The target is an amino-acid N-acetyltransferase from Chitinimonas taiwanensis. The site in question combines one face of a glutamine-rich helix, a neighbouring strand and nearby loops, including the stretch at the N-terminus.

Target sequence: MHIEPISDLRAAQQLLAAMDLPYADLATLPDLTLVGMHSAGELVAMAGIEGHAQIGLLRSLAVAPAYRQQGLASQLIAHLEQLARQQGRHTLYLLTTSAEAFFVRHGYQAIAREAAPPALRQTSQFSTLCPASARILSKPLT

The binder is a nanobody, with this starting sequence: QVQLQESGGGLVQAGGSLRLSCAASGSIFRSMYMGWYRQAPGKQREFVAISYGNFTFLAGSVKGRFTISRDNAKNTVYLQMNSLEPEDTAVYYCNVFNRRGDYWGQGTQVTVSA

All structures and outcomes here are computed, and none comes from an experiment. Residues are numbered sequentially along each chain, not by an antibody scheme. Each candidate makes replacements in the parent, meaning the best nanobody so far, and is compared with it. The first parent is the starting design, which has no reliable modelled placement on the target.

Tyr33Ser + Phe97Ala, in CDR1 and CDR3, is expected to be a weaker binder than the start. It swaps two aromatic rings for small side chains, which may remove useful packing surface. Neither design docks convincingly, though, so there are no contacts to compare.

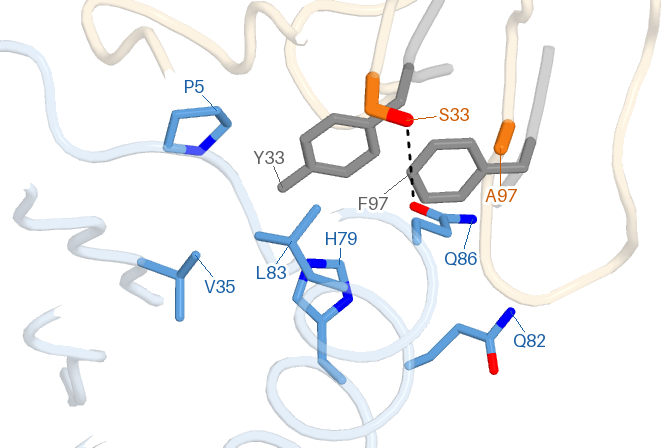
Tyr33Ser + Phe97Ala near target Pro5, His79, Gln82, Leu83 and Gln86, with old side chains in gray, new ones in orange and target residues in blue. These views use one predicted model apiece and draw its polar contacts as dashes; a bond that most other predictions lack is treated as absent in the text.

Asn54Asp, in CDR2, is expected to give a stronger binder, and it becomes the parent. An amide gives way to a negatively charged group of similar shape, and the nanobody now takes up a definable position. Asp54 itself has no consistent partner on the target, so its contacts do not explain the gain.

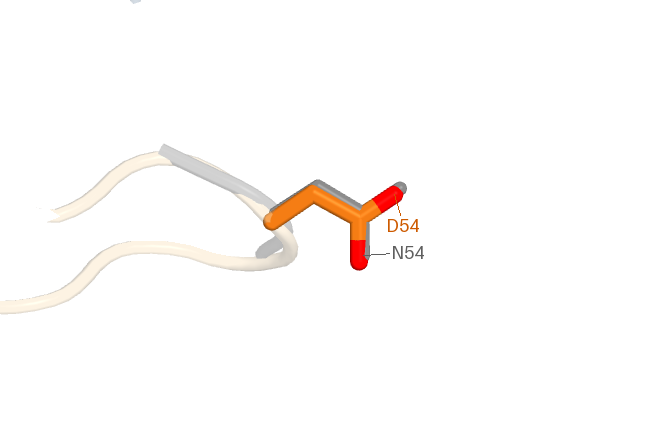
Asn54Asp, with no target residue near enough to draw.

With Phe55Tyr + Arg99Thr, a stronger binder is again expected, and both replacements are kept. In CDR2, Tyr55 rests on target Pro5 as the phenylalanine did and adds a hydrogen bond to target Thr33. In CDR3, Arg99 lay against target Gln75 and His79 and hydrogen-bonded to the Gln75 backbone, whereas Thr99 holds no lasting contact. The new tyrosine hydroxyl is a plausible source of the gain, but the two effects cannot be separated.

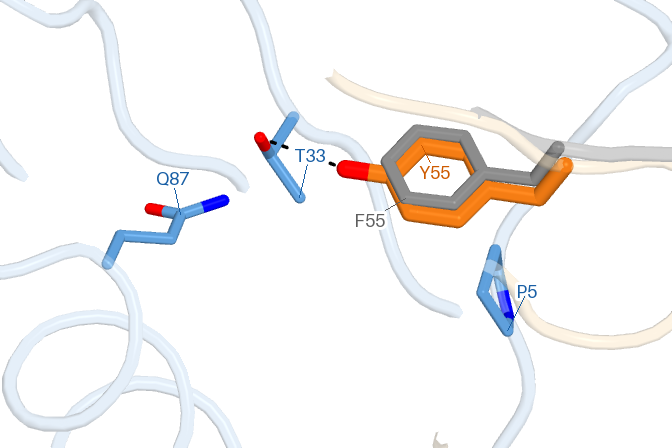
Phe55Tyr with target Pro5, Thr33 and Gln87.

Leu58Ile is expected to bind about as well as the parent, which stays unchanged. Neither side chain at this CDR2 position engages the target, so exchanging one hydrophobic isomer for the other probably matters little to the interface.

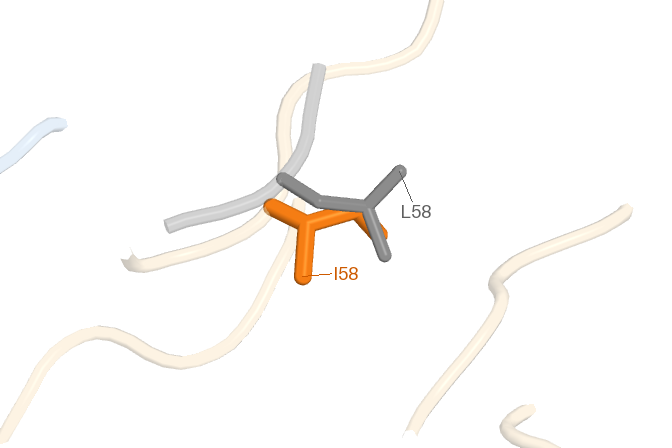
Leu58Ile, with no target residue within drawing distance.

The Tyr55Arg candidate is expected to be a much weaker binder and is dropped. The parent's tyrosine covers target Pro5 and hydrogen-bonds to Thr33, while the arginine version cannot be placed reliably. Aromatic rings sit well against proline, and a flexible, charged chain is probably a poor substitute.

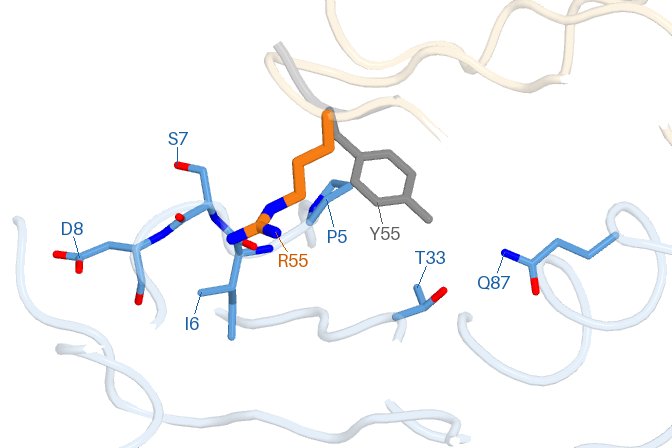
Tyr55Arg laid onto the parent's pose, near target Pro5, Asp8, Thr33 and Gln87.

Phe57Asn, also in CDR2, is expected to make a stronger binder and is carried forward. Phenylalanine leaned against target Asp31 and Gln87, and asparagine hydrogen-bonds to both. The binder's Tyr55 also gains a hydrogen bond to target Gln87. This polar patch seems better served by a small amide that pairs with its groups than by a ring that merely covers them.

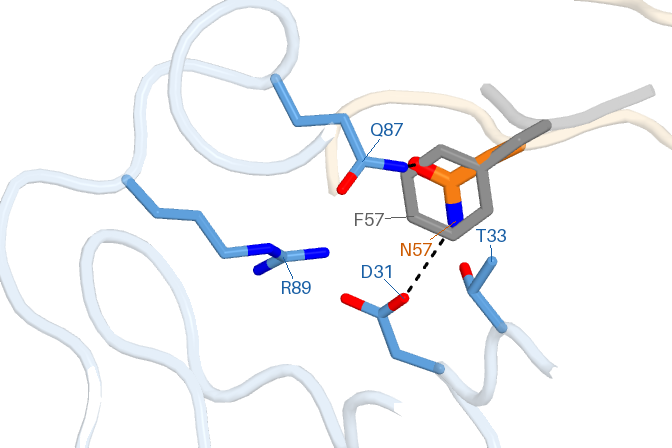
Phe57Asn among target Asp31, Thr33, Gln87 and Arg89.

For Asn57Asp + Asp102Asn, the expectation is a far weaker binder. In the parent, Asn57 hydrogen-bonds to target Asp31 and Gln87, and Asp102 in CDR3 to target Gln86. The candidate has no dependable binding mode. Repulsion between the new Asp57 and target Asp31 is a reasonable guess, though losing the charge at binder position 102 may also count.

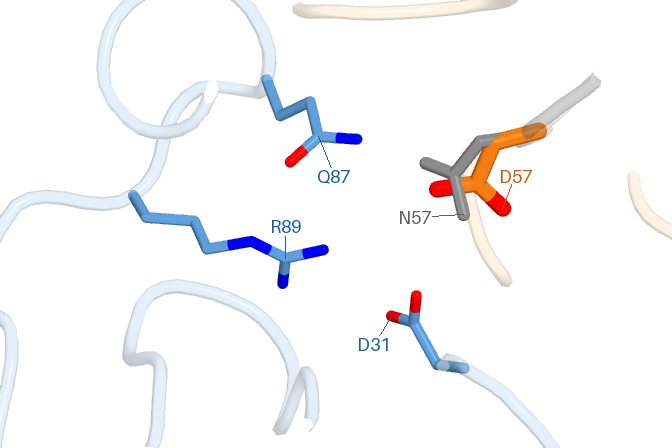
Asn57Asp overlaid on the parent's pose, with target Asp31, Gln87 and Arg89.

Asn95Gln + Phe97Ser, both in CDR3, is likewise expected to be a much weaker binder. Asn95 only grazes target Gln86, but Phe97 lies across Gln82, Leu83 and Gln86 on the target helix. The candidate no longer settles on the site. Loss of the ring looks the likelier cause, although this pair alone cannot establish that.

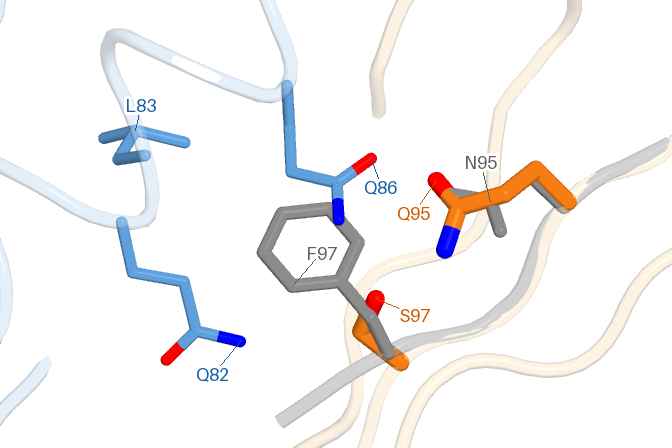
Asn95Gln + Phe97Ser on the parent's pose, beside target Gln82, Leu83 and Gln86.

A far weaker binder is also expected from Asn98Ile + Thr99Asp. These CDR3 residues sit at the rim, where Asn98 brushes target Gln82 and Thr99 brushes His79 and Gln82. Such light contacts do not explain why the candidate lacks a credible placement. A change in loop shape is one possibility.

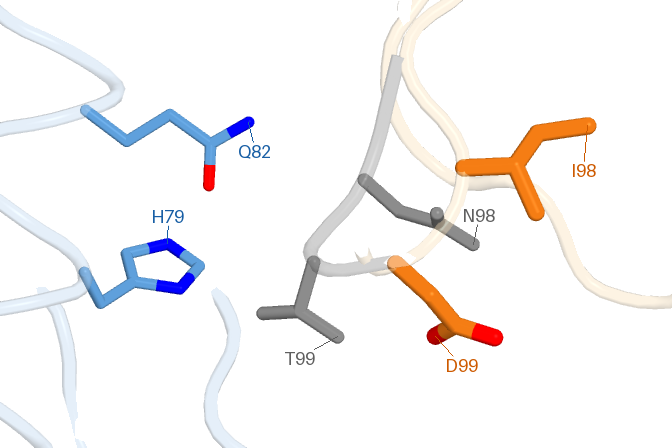
Asn98Ile + Thr99Asp superimposed on the parent's pose, with target His79 and Gln82.

Thr99Leu is expected to be a weaker binder, so threonine stays. Leucine actually packs against target His79 and Gln82, which threonine hardly reaches, and the binder's Ile50 picks up contact with target Gln87. The added contacts do not account for the result. Perhaps a bulky hydrophobic group shields these polar side chains from water without offering them hydrogen bonds.

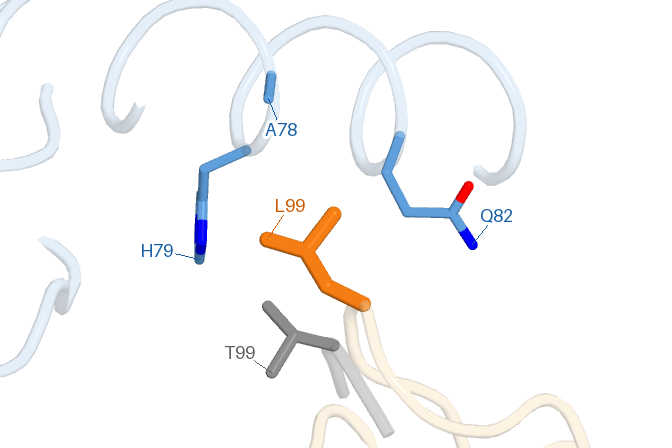
Thr99Leu next to target Ala78, His79 and Gln82.

Phe97Leu on its own is expected to yield a much weaker binder. The parent's ring spans target Gln82, Leu83 and Gln86, and with leucine there is no trustworthy docking. Hydrophobicity alone is apparently not enough, and the helix seems to favor a broad, flat side chain. That also fits the earlier candidates carrying alanine or serine here.

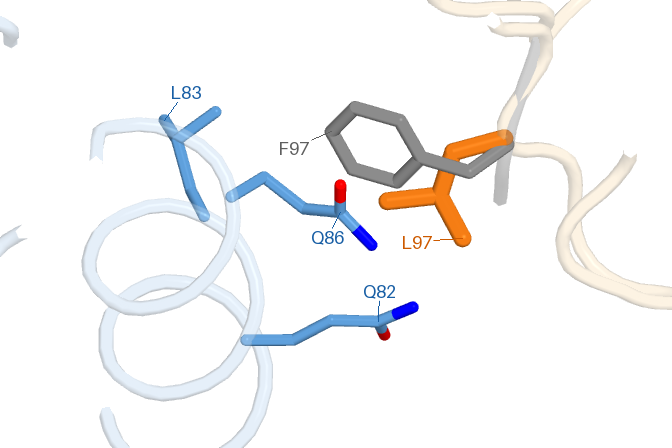
Phe97Leu laid onto the parent's pose, facing target Gln82, Leu83 and Gln86.

With Tyr52Phe in CDR2, the nanobody is expected to be a far weaker binder. Tyr52 hydrogen-bonds to target His2 and rests against Glu4 and Pro5, while the candidate's position is uncertain. Only the hydroxyl is removed, which suggests that the bond to His2 helps anchor this loop.

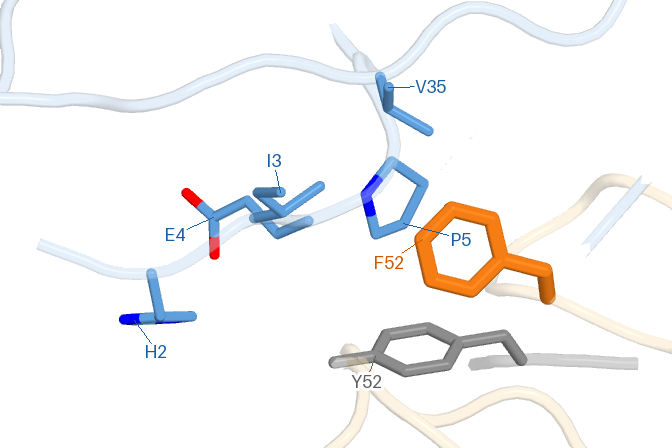
Tyr52Phe with target His2, Ile3, Glu4, Pro5 and Val35.

Tyr33Ile + Phe97Leu is expected to be a much weaker binder too. Tyr33 normally fits against target Pro5, His79 and Leu83 and hydrogen-bonds to His79, while Phe97 covers the adjoining part of the helix. Without these rings, no clear complex emerges. Phe97Leu already causes a large predicted loss alone, so this says little about isoleucine at position 33.

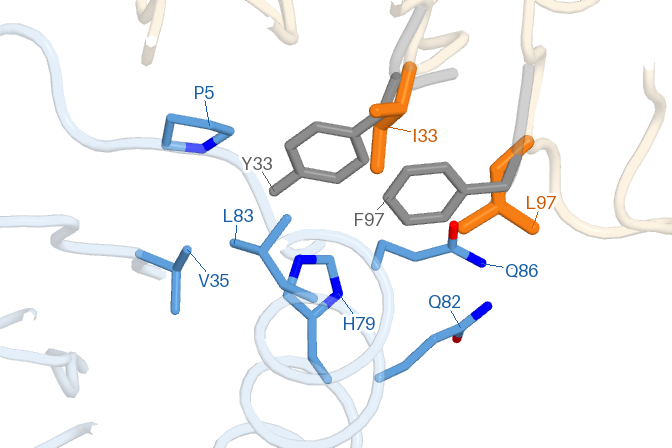
Tyr33Ile + Phe97Leu overlaid on the parent's pose, near target Pro5, His79, Gln82, Leu83 and Gln86.

The single replacement Asn98Thr is expected to leave a far weaker binder. Asn98 makes only glancing contact with target Gln82, yet the threonine version cannot be positioned with confidence. The contacts do not explain this. Asparagine may support a CDR3 backbone shape that beta-branched residues resist, which would also fit the candidate with isoleucine here.

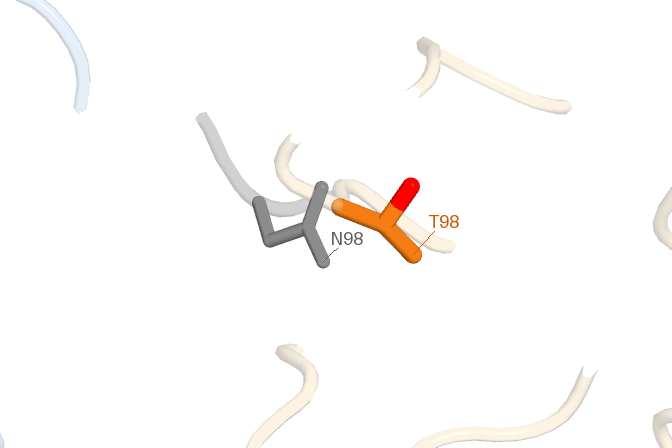
Asn98Thr on the parent's pose, with no target residue close enough to show.

Ser31Arg, in CDR1, is expected to be a stronger binder and becomes the new parent. Serine just reaches target His2, and arginine keeps no regular contact at all. Any benefit is presumably indirect, perhaps through loop conformation or longer-range electrostatics.

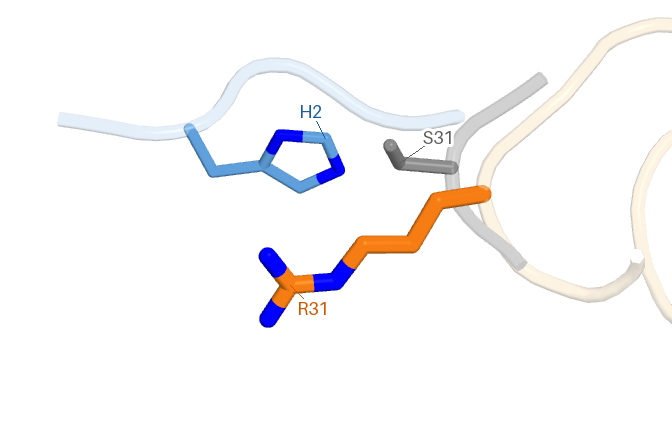
Ser31Arg and target His2.

On this parent, Tyr33Pro is expected to give a much weaker binder. It removes the ring that meets target Pro5, His79 and Leu83, along with the hydrogen bond to His79, and no reliable placement remains. Proline may distort the backbone as well, but the result agrees with the other candidates that lack this tyrosine.

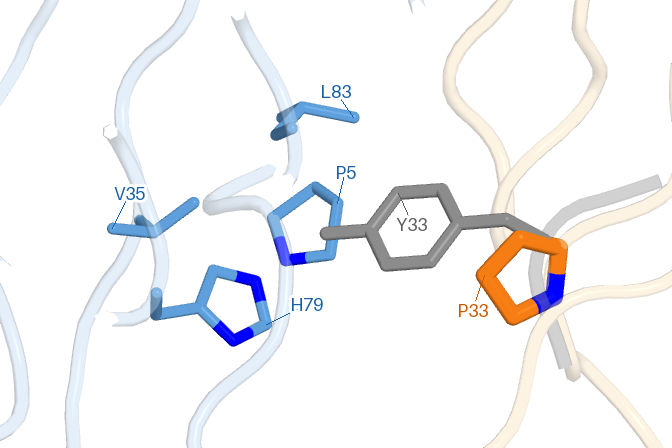
Tyr33Pro superimposed on the parent's pose, with target Pro5, Val35, His79 and Leu83.

Tyr55Arg, repeated in the current background, is again expected to be a far weaker binder. Tyr55 by now packs against target Pro5 and Thr33 and hydrogen-bonds to Thr33 and Gln87, and the arginine candidate has no convincing fit. The same result in two parents supports the idea that this spot needs an aromatic ring.

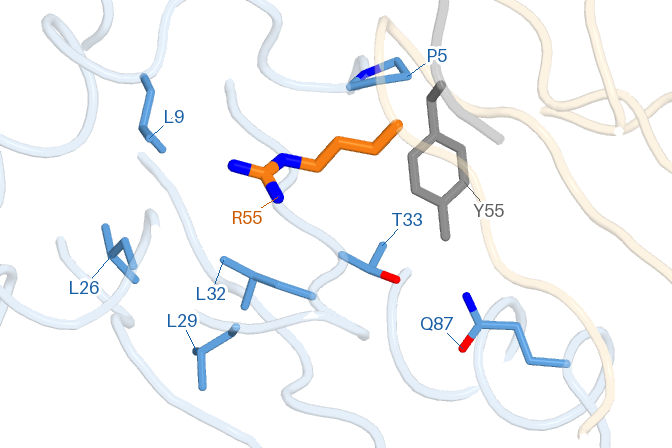
Tyr55Arg with target residues including Pro5, Leu32, Thr33 and Gln87.

The best design overall is Ser31Arg + Asn54Asp + Phe55Tyr + Phe57Asn + Arg99Thr. It is expected to be a much stronger binder than the start, although its interface is modelled with only moderate confidence.

Final sequence: QVQLQESGGGLVQAGGSLRLSCAASGSIFRRMYMGWYRQAPGKQREFVAISYGDYTNLAGSVKGRFTISRDNAKNTVYLQMNSLEPEDTAVYYCNVFNTRGDYWGQGTQVTVSA

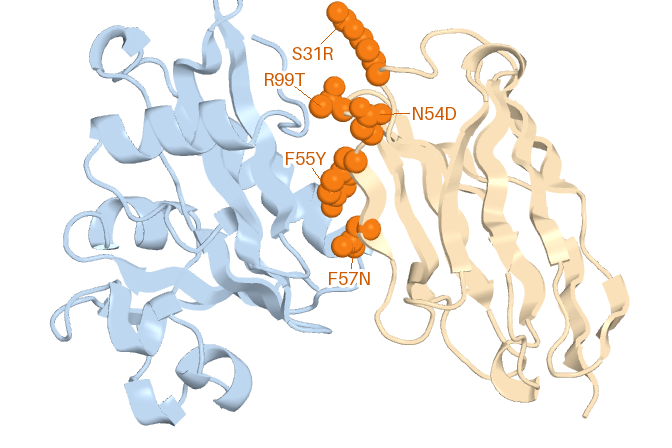
The whole final complex, with the target in pale blue, the binder in pale orange and the side chains that differ from the start as orange spheres.

For this target, the predictions favor aromatic side chains surrounded by well-matched hydrogen bonds. The binder's Tyr33, Tyr52 and Tyr55 gather around target Pro5, and each has polar partners on the target: His79 for Tyr33, His2 for Tyr52, and Thr33 and Gln87 for Tyr55. Binder position 97 does best with phenylalanine, which lies on target Gln82 and Gln86, and position 57 with a neutral amide bridging target Asp31 and Gln87. The framework adds contacts that no candidate tests, with Tyr37 packing against and hydrogen-bonding to target Gln86, Phe47 resting on target Gln87, and Lys63 hydrogen-bonding to the backbone of target Pro30.

The predictions also favor keeping the binder's Arg31, Asp54 and Asn98, despite little or no direct contact. They argue against non-aromatic residues at binder positions 33, 55 and 97, removal of the Tyr52 hydroxyl, beta-branching at 98 and leucine at 99. More tentatively, they argue against an acidic side chain facing target Asp31.